Q: The target is a type II toxin-antitoxin system RelE/ParE family toxin from Nonomuraea. Its site mixes greasy side chains with acidic and basic ones, so a binder has to cover hydrocarbon while accommodating the charges nearby.

The target sequence: MKVPVHFAPGVKDALRLAPLTLRASIVDALLDLADDPTPPDAVPYAEIPGAYELVTPTFRALYTYGPDDIDHVSIWVLHINT

The starting nanobody, numbered sequentially like the target: QVQLQESGGGLVQAGGSLRLSCTTSGRTSSLRSISWFRQAPGEEREFVGAIDFIEIFADYADSVKGRFTISRDNAKNTFYLQMNSLKTEDTAVYYCAASRRVIVRRPEEAAYWGQGTQVTVSS

The predicted pose of the binder on its target:
Amino acid sequence: MKVPVHFAPGVKDALRLAPLTLRASIVDALLDLADDPTPPDAVPYAEIPGAYELVTPTFRALYTYGPDDIDHVSIWVLHINT
Amino acid sequence: QVQLQESGGGLVQAGGSLRLSCTTSGRTSSLRSISWFRQAPGEEREFVGAIDFIEIFADYADSVKGRFTISRDNAKNTFYLQMNSLKTEDTAVYYCAASRRVIVRRPEEAAYWGQGTQVTVSS
């Protein structure tokens, strides 16, 4: 069951400016997170409780995984570093 | 197994608008994108447009750009093709397709197809 994926303000717009192939790989990886929110390659991000950093060869994604106001569980992508 | 069902086709006057729907059901967890194709009699299926499931990509054929828009409903199991400023050359059977790929522009990249819905634009 896919977990909802949300984006902090400005993240989605920044992704749309990325080169096509990088943008596609980021979308693909984020959809994998929706199916498996805490994969082995996502490392807990100590500075923010409940946050993880997904590390790939071409980007890093900082996200949270946990309860929100309406859904029991969702993913919030906070920042993407390329 | 994924099932796709189009609806909303029909007869419309040139310059008019029409909205097609594509409802998805079944095992959708591995899908990445939804796309629309169309086929006029005697022609191959032509790419119309596509979006990914988290709506980062939106891609359209040059012939429809600015006139057609793909969107997704709040339940995320229905996708729409909004067609504005319709022309007689838009007459075709319209198909929705689902893919395991984020970027889709060719029919062979789709994994699942709907049955098609006829759109006829009269002058």
């Amino acid at each position: 069951m896919k977990v909802p994926v949300h984006f902090a303000p400005g993240v989605k717009d920044a992704l749309r400016l990325a080169p096509l192939t990088l943008r596609a790989s980021i979308v693909d990886a984020l959809l994998d997170l929706a199916d498996d929110p805490t994969p082995p390659d996502a490392v807990p991000y100590a500075e923010i409780p409940g946050a993880y950093e997904l590390v790939t060869p071409t980007f890093r994604a900082l996200y949270t995984y946990g309860p929100d106001d309406i859904d029991h569980v969702s993913i919030w992508v906070l920042h993407i570093n390329t | 197994q994924v099932q796709l069902q189009e609806s909303g086709g029909g007869l419309v006057q040139a310059g008019g608008s029409l909205r097609l729907s594509c409802t998805t059901s079944g095992r959708t967890s591995s899908l990445r994108s939804i796309s629309w194709f169309r086929q006029a009699p005697g022609e191959e299926r032509e790419f119309v447009g596509a979006i990914d499931f988290i709506e980062i990509f939106a891609d359209y054929a040059d012939s429809v750009k600015g006139r057609f828009t793909i969107s997704r409903d709040n339940a995320k199991n229905t996708f729409y093709l909004q067609m504005n400023s319709l022309k007689t050359e838009d007459t075709a059977v319209y198909y929705c397709a689902a893919s395991r790929r984020v970027i889709v522009r060719r029919p062979e990249e789709a994994a699942y197809w709907g049955q098609g819905t006829q759109v006829t634009v009269s002058s």

How do they meet?

A: Every structure and outcome here is a computed prediction, not a laboratory measurement. The binder's CDR2 lies across a mostly helical surface that includes target V27 and L31. CDR1 reaches the target's acidic D28 and D32, and CDR3 sits by target L20 and A24. This design starts as the running best.

Q: Does V102K favour binding or disfavour it?

A: It strongly disfavours predicted binding. V102, in CDR3, rests on target A24 and V27, while the lysine variant has no reliable docking. A long, charged side chain probably suits that small nonpolar patch poorly. V102 stays.

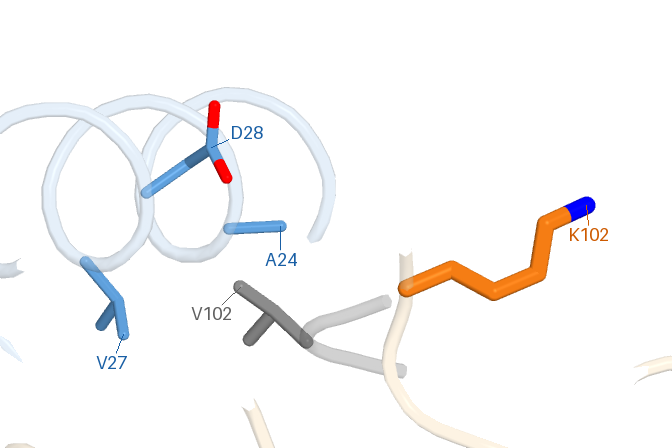
V102K is overlaid on the earlier pose, with the old side chain gray, the new one orange, and target A24, V27 and D28 blue. The close-ups each come from a single predicted structure, whose polar contacts are dashed; some don't hold up in repeat predictions, and the text doesn't count them.

Q: What happens to affinity when I56P and I103F are introduced together?

A: Predicted affinity falls sharply, and neither change is kept. In CDR2, I56 touches target F7, K12, L15, R23 and V27 and has a backbone hydrogen bond to R16. In CDR3, I103 meets target L20. The variant cannot be placed with confidence. Proline may distort the loop, but the two effects cannot be separated.

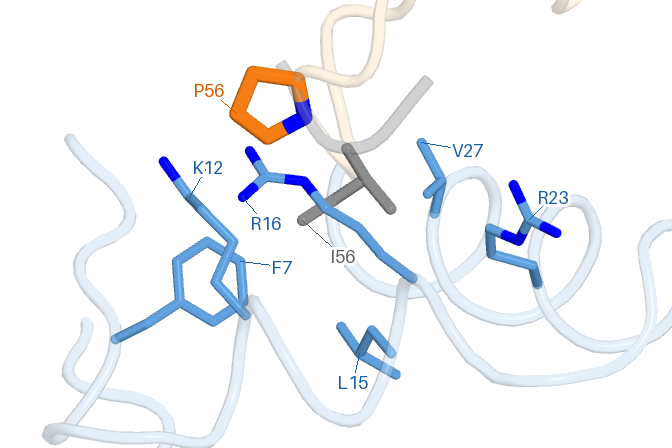
I56P is laid onto the earlier pose among target F7, K12, L15, R16, R23 and V27.

Q: Say what the binder change L31F does to the interaction.

A: Nothing notable; the modelled interaction holds. Neither leucine nor phenylalanine at this CDR1 position keeps a steady contact with the target, which may be why the swap matters little. Leucine stays.

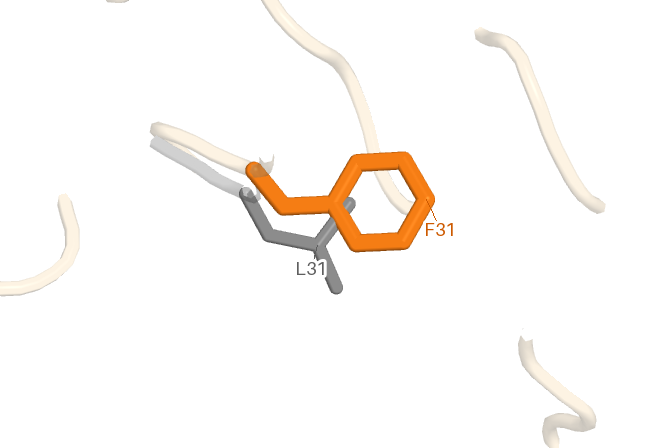
Binder L31F is shown with no target residue near enough to draw.

Q: Compare I103R with the running best: which binds more tightly?

A: The I103R variant, by prediction, so it becomes the running best. Isoleucine lies against target L20, whereas arginine only grazes it, and binder I56 loses its backbone hydrogen bond to target R16. These contacts do not explain the gain.

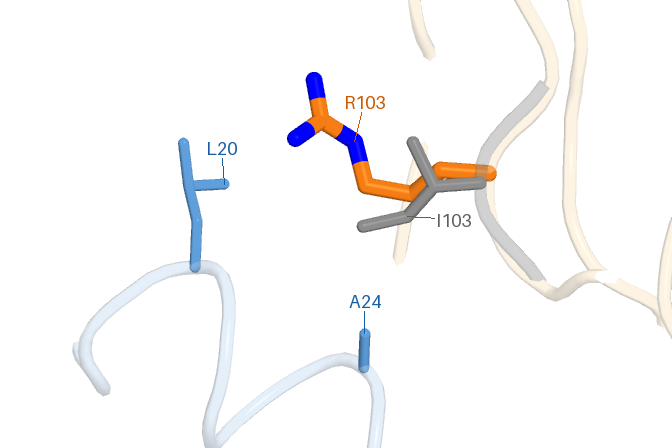
I103R appears beside target L20 and A24.

Q: Is F53I favourable or unfavourable for binding?

A: Unfavourable in the prediction, so F53 stays. The CDR2 phenylalanine just brushes target K2 and L31. Isoleucine settles against that leucine, and hydrogen bonds appear from binder R32 to the target's D28 backbone and from binder R103 to target T21. However, binder I54 loses target L30, and binder F57 loses target R23 and V27. The lost packing may outweigh the new bonds.

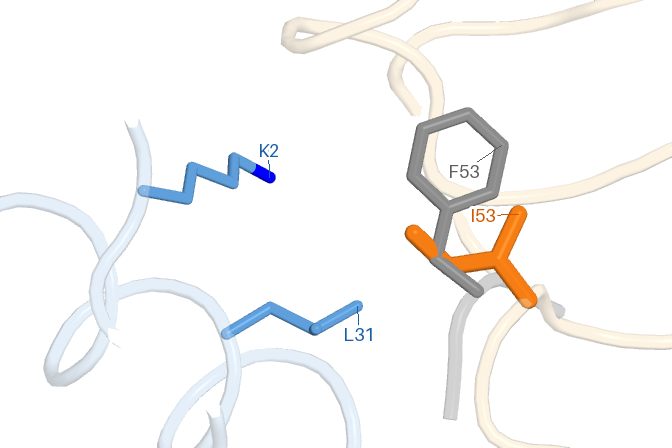
F53I is shown with target K2 and L31.

Q: How does affinity respond to R32K?

A: Computed affinity rises greatly, and K32 joins R103 in the running best. In CDR1, R32 forms salt bridges with target D28 and D32 and touches target L31, but it also sits near the target's positive K2. Lysine keeps both bridges and the leucine contact, and lies against D28, without that close approach of like charges. Relief of repulsion is a plausible reason. Nearby, a backbone hydrogen bond forms between binder S30 and target D35, while one between binder S29 and target K2 disappears.

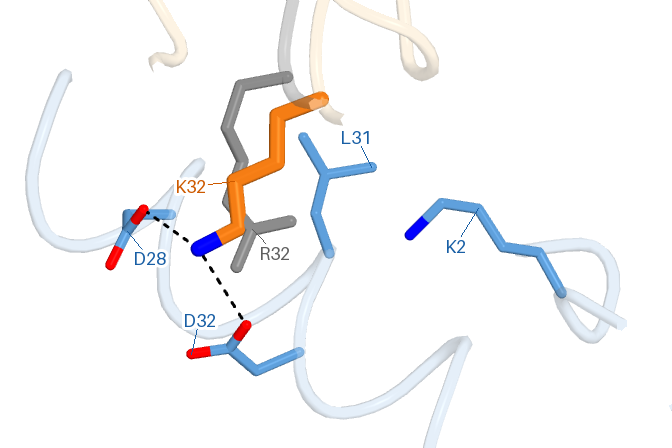
R32K is drawn among target K2, D28, L31 and D32.

Q: What do binder L31Y and D52L together do to the interaction?

A: They loosen it severely in the model and are dropped. In the running best, binder L31 has a backbone hydrogen bond to target K2, and D52 in CDR2 rests against target V27. No dependable arrangement emerges for the variant, and either change could be responsible.

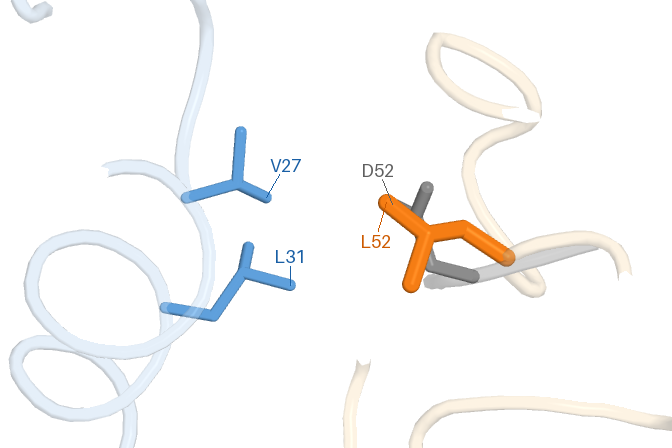
D52L appears next to target V27 and L31.

Q: Does D52F alone favour binding or disfavour it?

A: It is predicted to disfavour binding heavily, leaving no convincing complex, so D52 stays. A greasy ring might seem a natural partner for target V27, which the aspartate touches. Perhaps there is too little room, or the aspartate helps shape its loop.

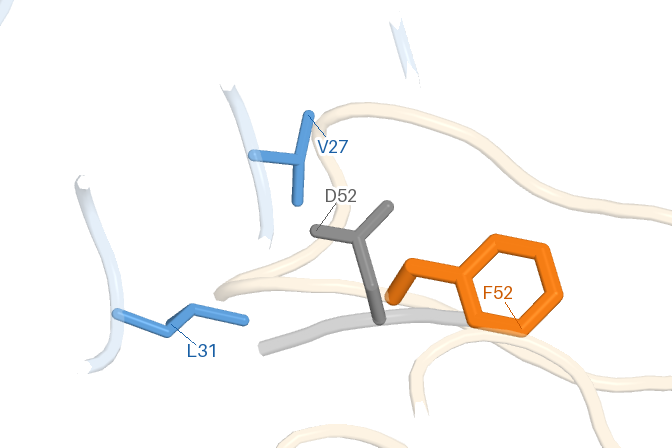
D52F is superimposed on the earlier pose near target V27 and L31.

Q: Which binds more tightly, I54R or the running best?

A: The running best, by a wide predicted margin. I54, in CDR2, nestles among target V5, F7, V27, L30 and L31, with a backbone hydrogen bond to K12. The arginine variant finds no trustworthy placement, probably because burying a charge among those hydrocarbons is costly.

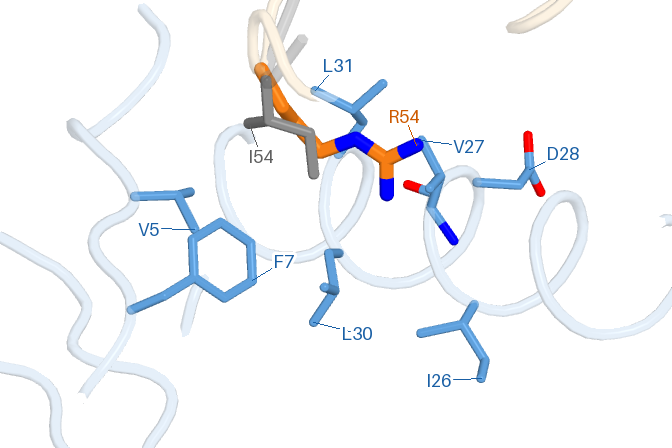
I54R is set onto the earlier pose among target V5, F7, V27, L30 and L31.

Q: What happens to affinity with S30Y?

A: Predicted affinity holds steady. Both residues at this CDR1 position make a backbone hydrogen bond to target D35, a link that need not depend on the side chain. Tyrosine also leans on D35, to no evident benefit, and is not carried forward.

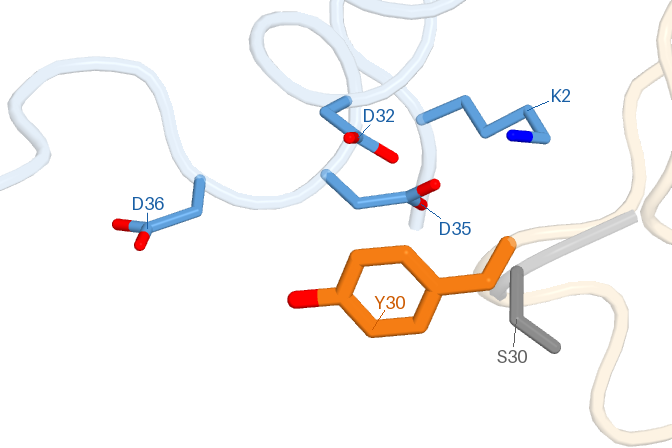
S30Y is shown near target K2, D32, D35 and D36.

Q: Say what I54Y does to the interaction.

A: It greatly loosens the modelled interaction and is set aside. Tyrosine retains isoleucine's contacts with target V5, F7, L30 and L31 and the backbone bond to K12, but loses V27. Elsewhere, binder I56 gains target F7, binder V102 gains target A24, and binder R103 hydrogen-bonds to target T21. Against that, CDR1 loses its backbone bonds to target D35 and K2, and binder F53 leaves K2. The bulky ring may shift how the whole binder sits.

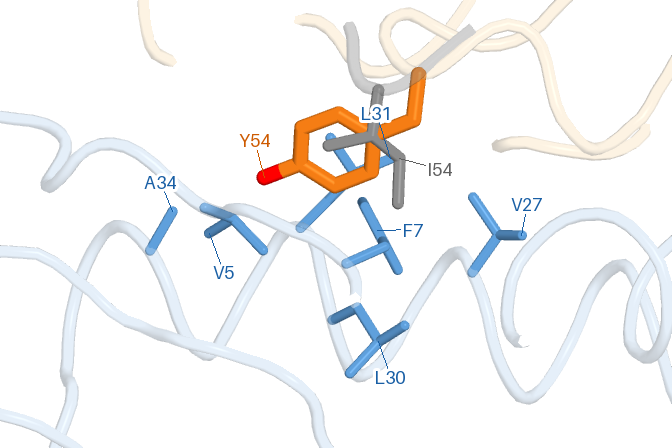
I54Y is drawn with target V5, F7, V27, L30, L31 and A34.

Q: Compare the variant carrying D52L and F57E with the running best: which binds more tightly?

A: The running best is expected to, by far. Its D52 touches target V27, and its F57, also in CDR2, covers target L20, A24, V27 and R23. The variant has no reliable binding position. Glutamate would replace a broad nonpolar contact with a charge, though its effect is not isolated from D52L.

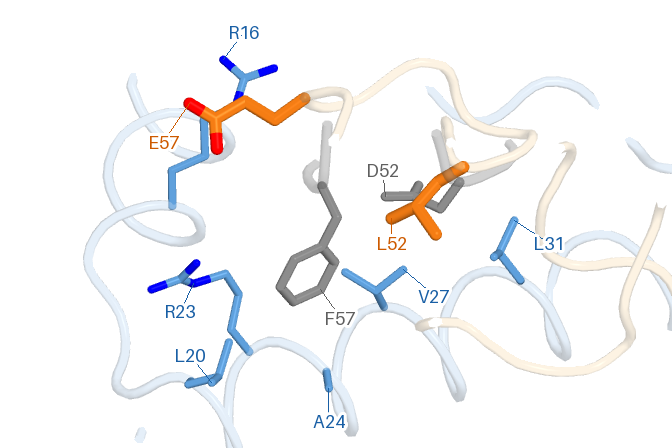
F57E and D52L are overlaid on the earlier pose by target R16, L20, R23, A24, V27 and L31.

Q: Do S30R and I56W together favour binding?

A: They strongly disfavour it in the prediction, and neither is kept. Binder S30 has its backbone bond to target D35, and binder I56 fits among target K12, L15, R23 and V27. The variant's placement is uncertain. Tryptophan may be too large for that space, but the arginine could contribute too.

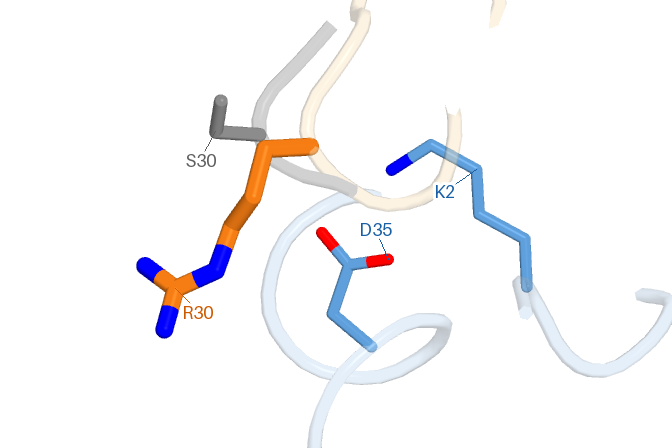
S30R is laid onto the earlier pose beside target K2 and D35.

Q: What happens to affinity when I56E is introduced?

A: Computed affinity falls steeply, with no credible docking, so I56 stays. Target K12 and R23 might look inviting to an acid, but isoleucine also touches target L15 and V27. The position seems to need nonpolar packing more than an opposite charge.

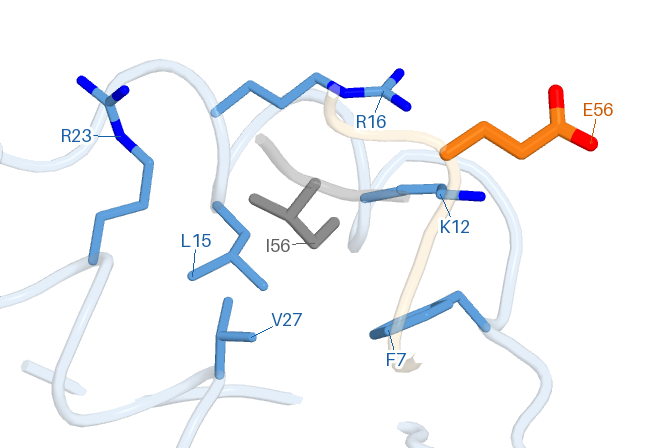
I56E is superimposed on the earlier pose among target F7, K12, L15, R16, R23 and V27.

Q: Say what binder L31Y with D52M does to the interaction.

A: The pair loosens the predicted interaction drastically and is dropped. Without a dependable complex, the fate of binder L31's backbone bond to target K2 and of D52's contact with target V27 is unknown. Flexible methionine does not rescue the pairing with tyrosine.

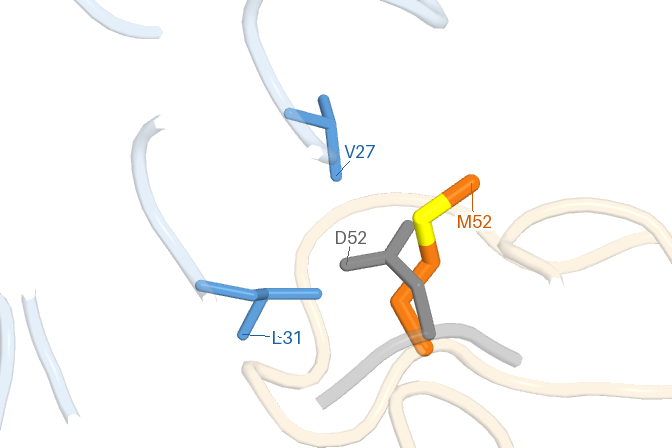
D52M appears beside target V27 and L31.

Q: Which binds more tightly, a binder with L31Q and D52L or the running best?

A: The running best, and the computed gap is large. The same contacts with target K2 and V27 are at stake, and again the variant cannot be placed reliably. Every variant that replaces D52 fares badly, which suggests the aspartate matters, although only D52F tests that alone.

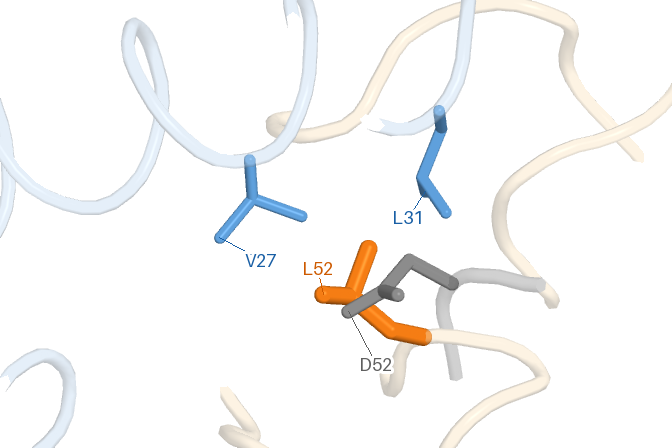
D52L is drawn with target V27 and L31.

Q: Do S30G and I54L together favour binding or disfavour it?

A: They favour predicted binding, and both enter the running best. Glycine keeps the backbone bond to target D35. Leucine keeps target V5, L30 and L31 and the backbone bond to K12, while giving up F7 and V27. The contacts offer no clear reason for the gain, and neither change can take the credit alone.

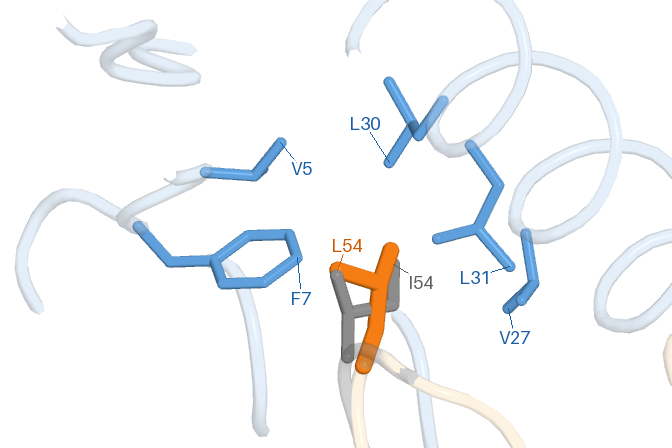
I54L is shown among target V5, F7, V27, L30 and L31.

Q: What happens to affinity with F53L?

A: Modelled affinity is about the same, so F53 stays. Leucine meets target K2 and L31 as phenylalanine does, though binder I56 loses its contact with target R16. An aromatic ring seems dispensable here.

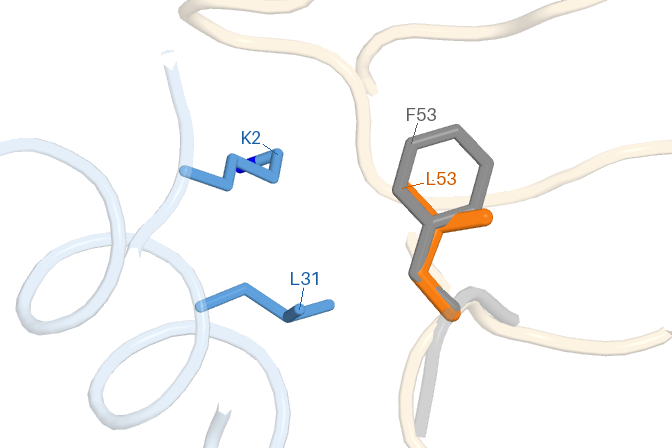
F53L appears next to target K2 and L31.

Q: Which design ranks best overall?

A: The one carrying S30G, R32K, I54L and I103R. It is predicted to bind far better than the start, with a confidently modelled interface.

Its sequence: QVQLQESGGGLVQAGGSLRLSCTTSGRTSGLKSISWFRQAPGEEREFVGAIDFLEIFADYADSVKGRFTISRDNAKNTFYLQMNSLKTEDTAVYYCAASRRVRVRRPEEAAYWGQGTQVTVSS

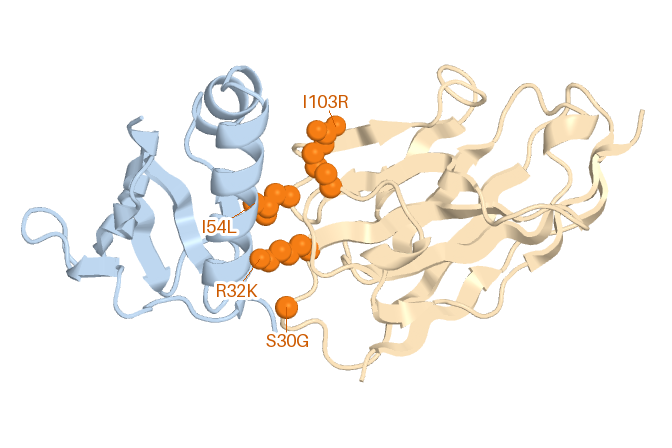
The whole final complex shows the target in pale blue and the binder in pale orange, with side chains that differ from the start as orange spheres.

Q: What does this target want from a binder?

A: The predictions favour a nonpolar core in CDR2. That means leucine or isoleucine at 54 against target V5, L30 and L31, isoleucine at 56 by target L15 and V27, and F57 over target L20 and A24. Binder position 53 accepts phenylalanine or leucine, while isoleucine fares worse. Binder D52 and V102, both against target V27, are best retained.

Among the charged positions, they favour lysine at binder 32, bridging to target D28 and D32 while clear of target K2. Arginine at binder 103 also helps, for unclear reasons. Binder positions 30 and 31 contribute backbone hydrogen bonds and tolerate some variation.

They argue against lysine at binder 102, arginine or bulky tyrosine at 54, glutamate at 56, and larger hydrophobic replacements for D52.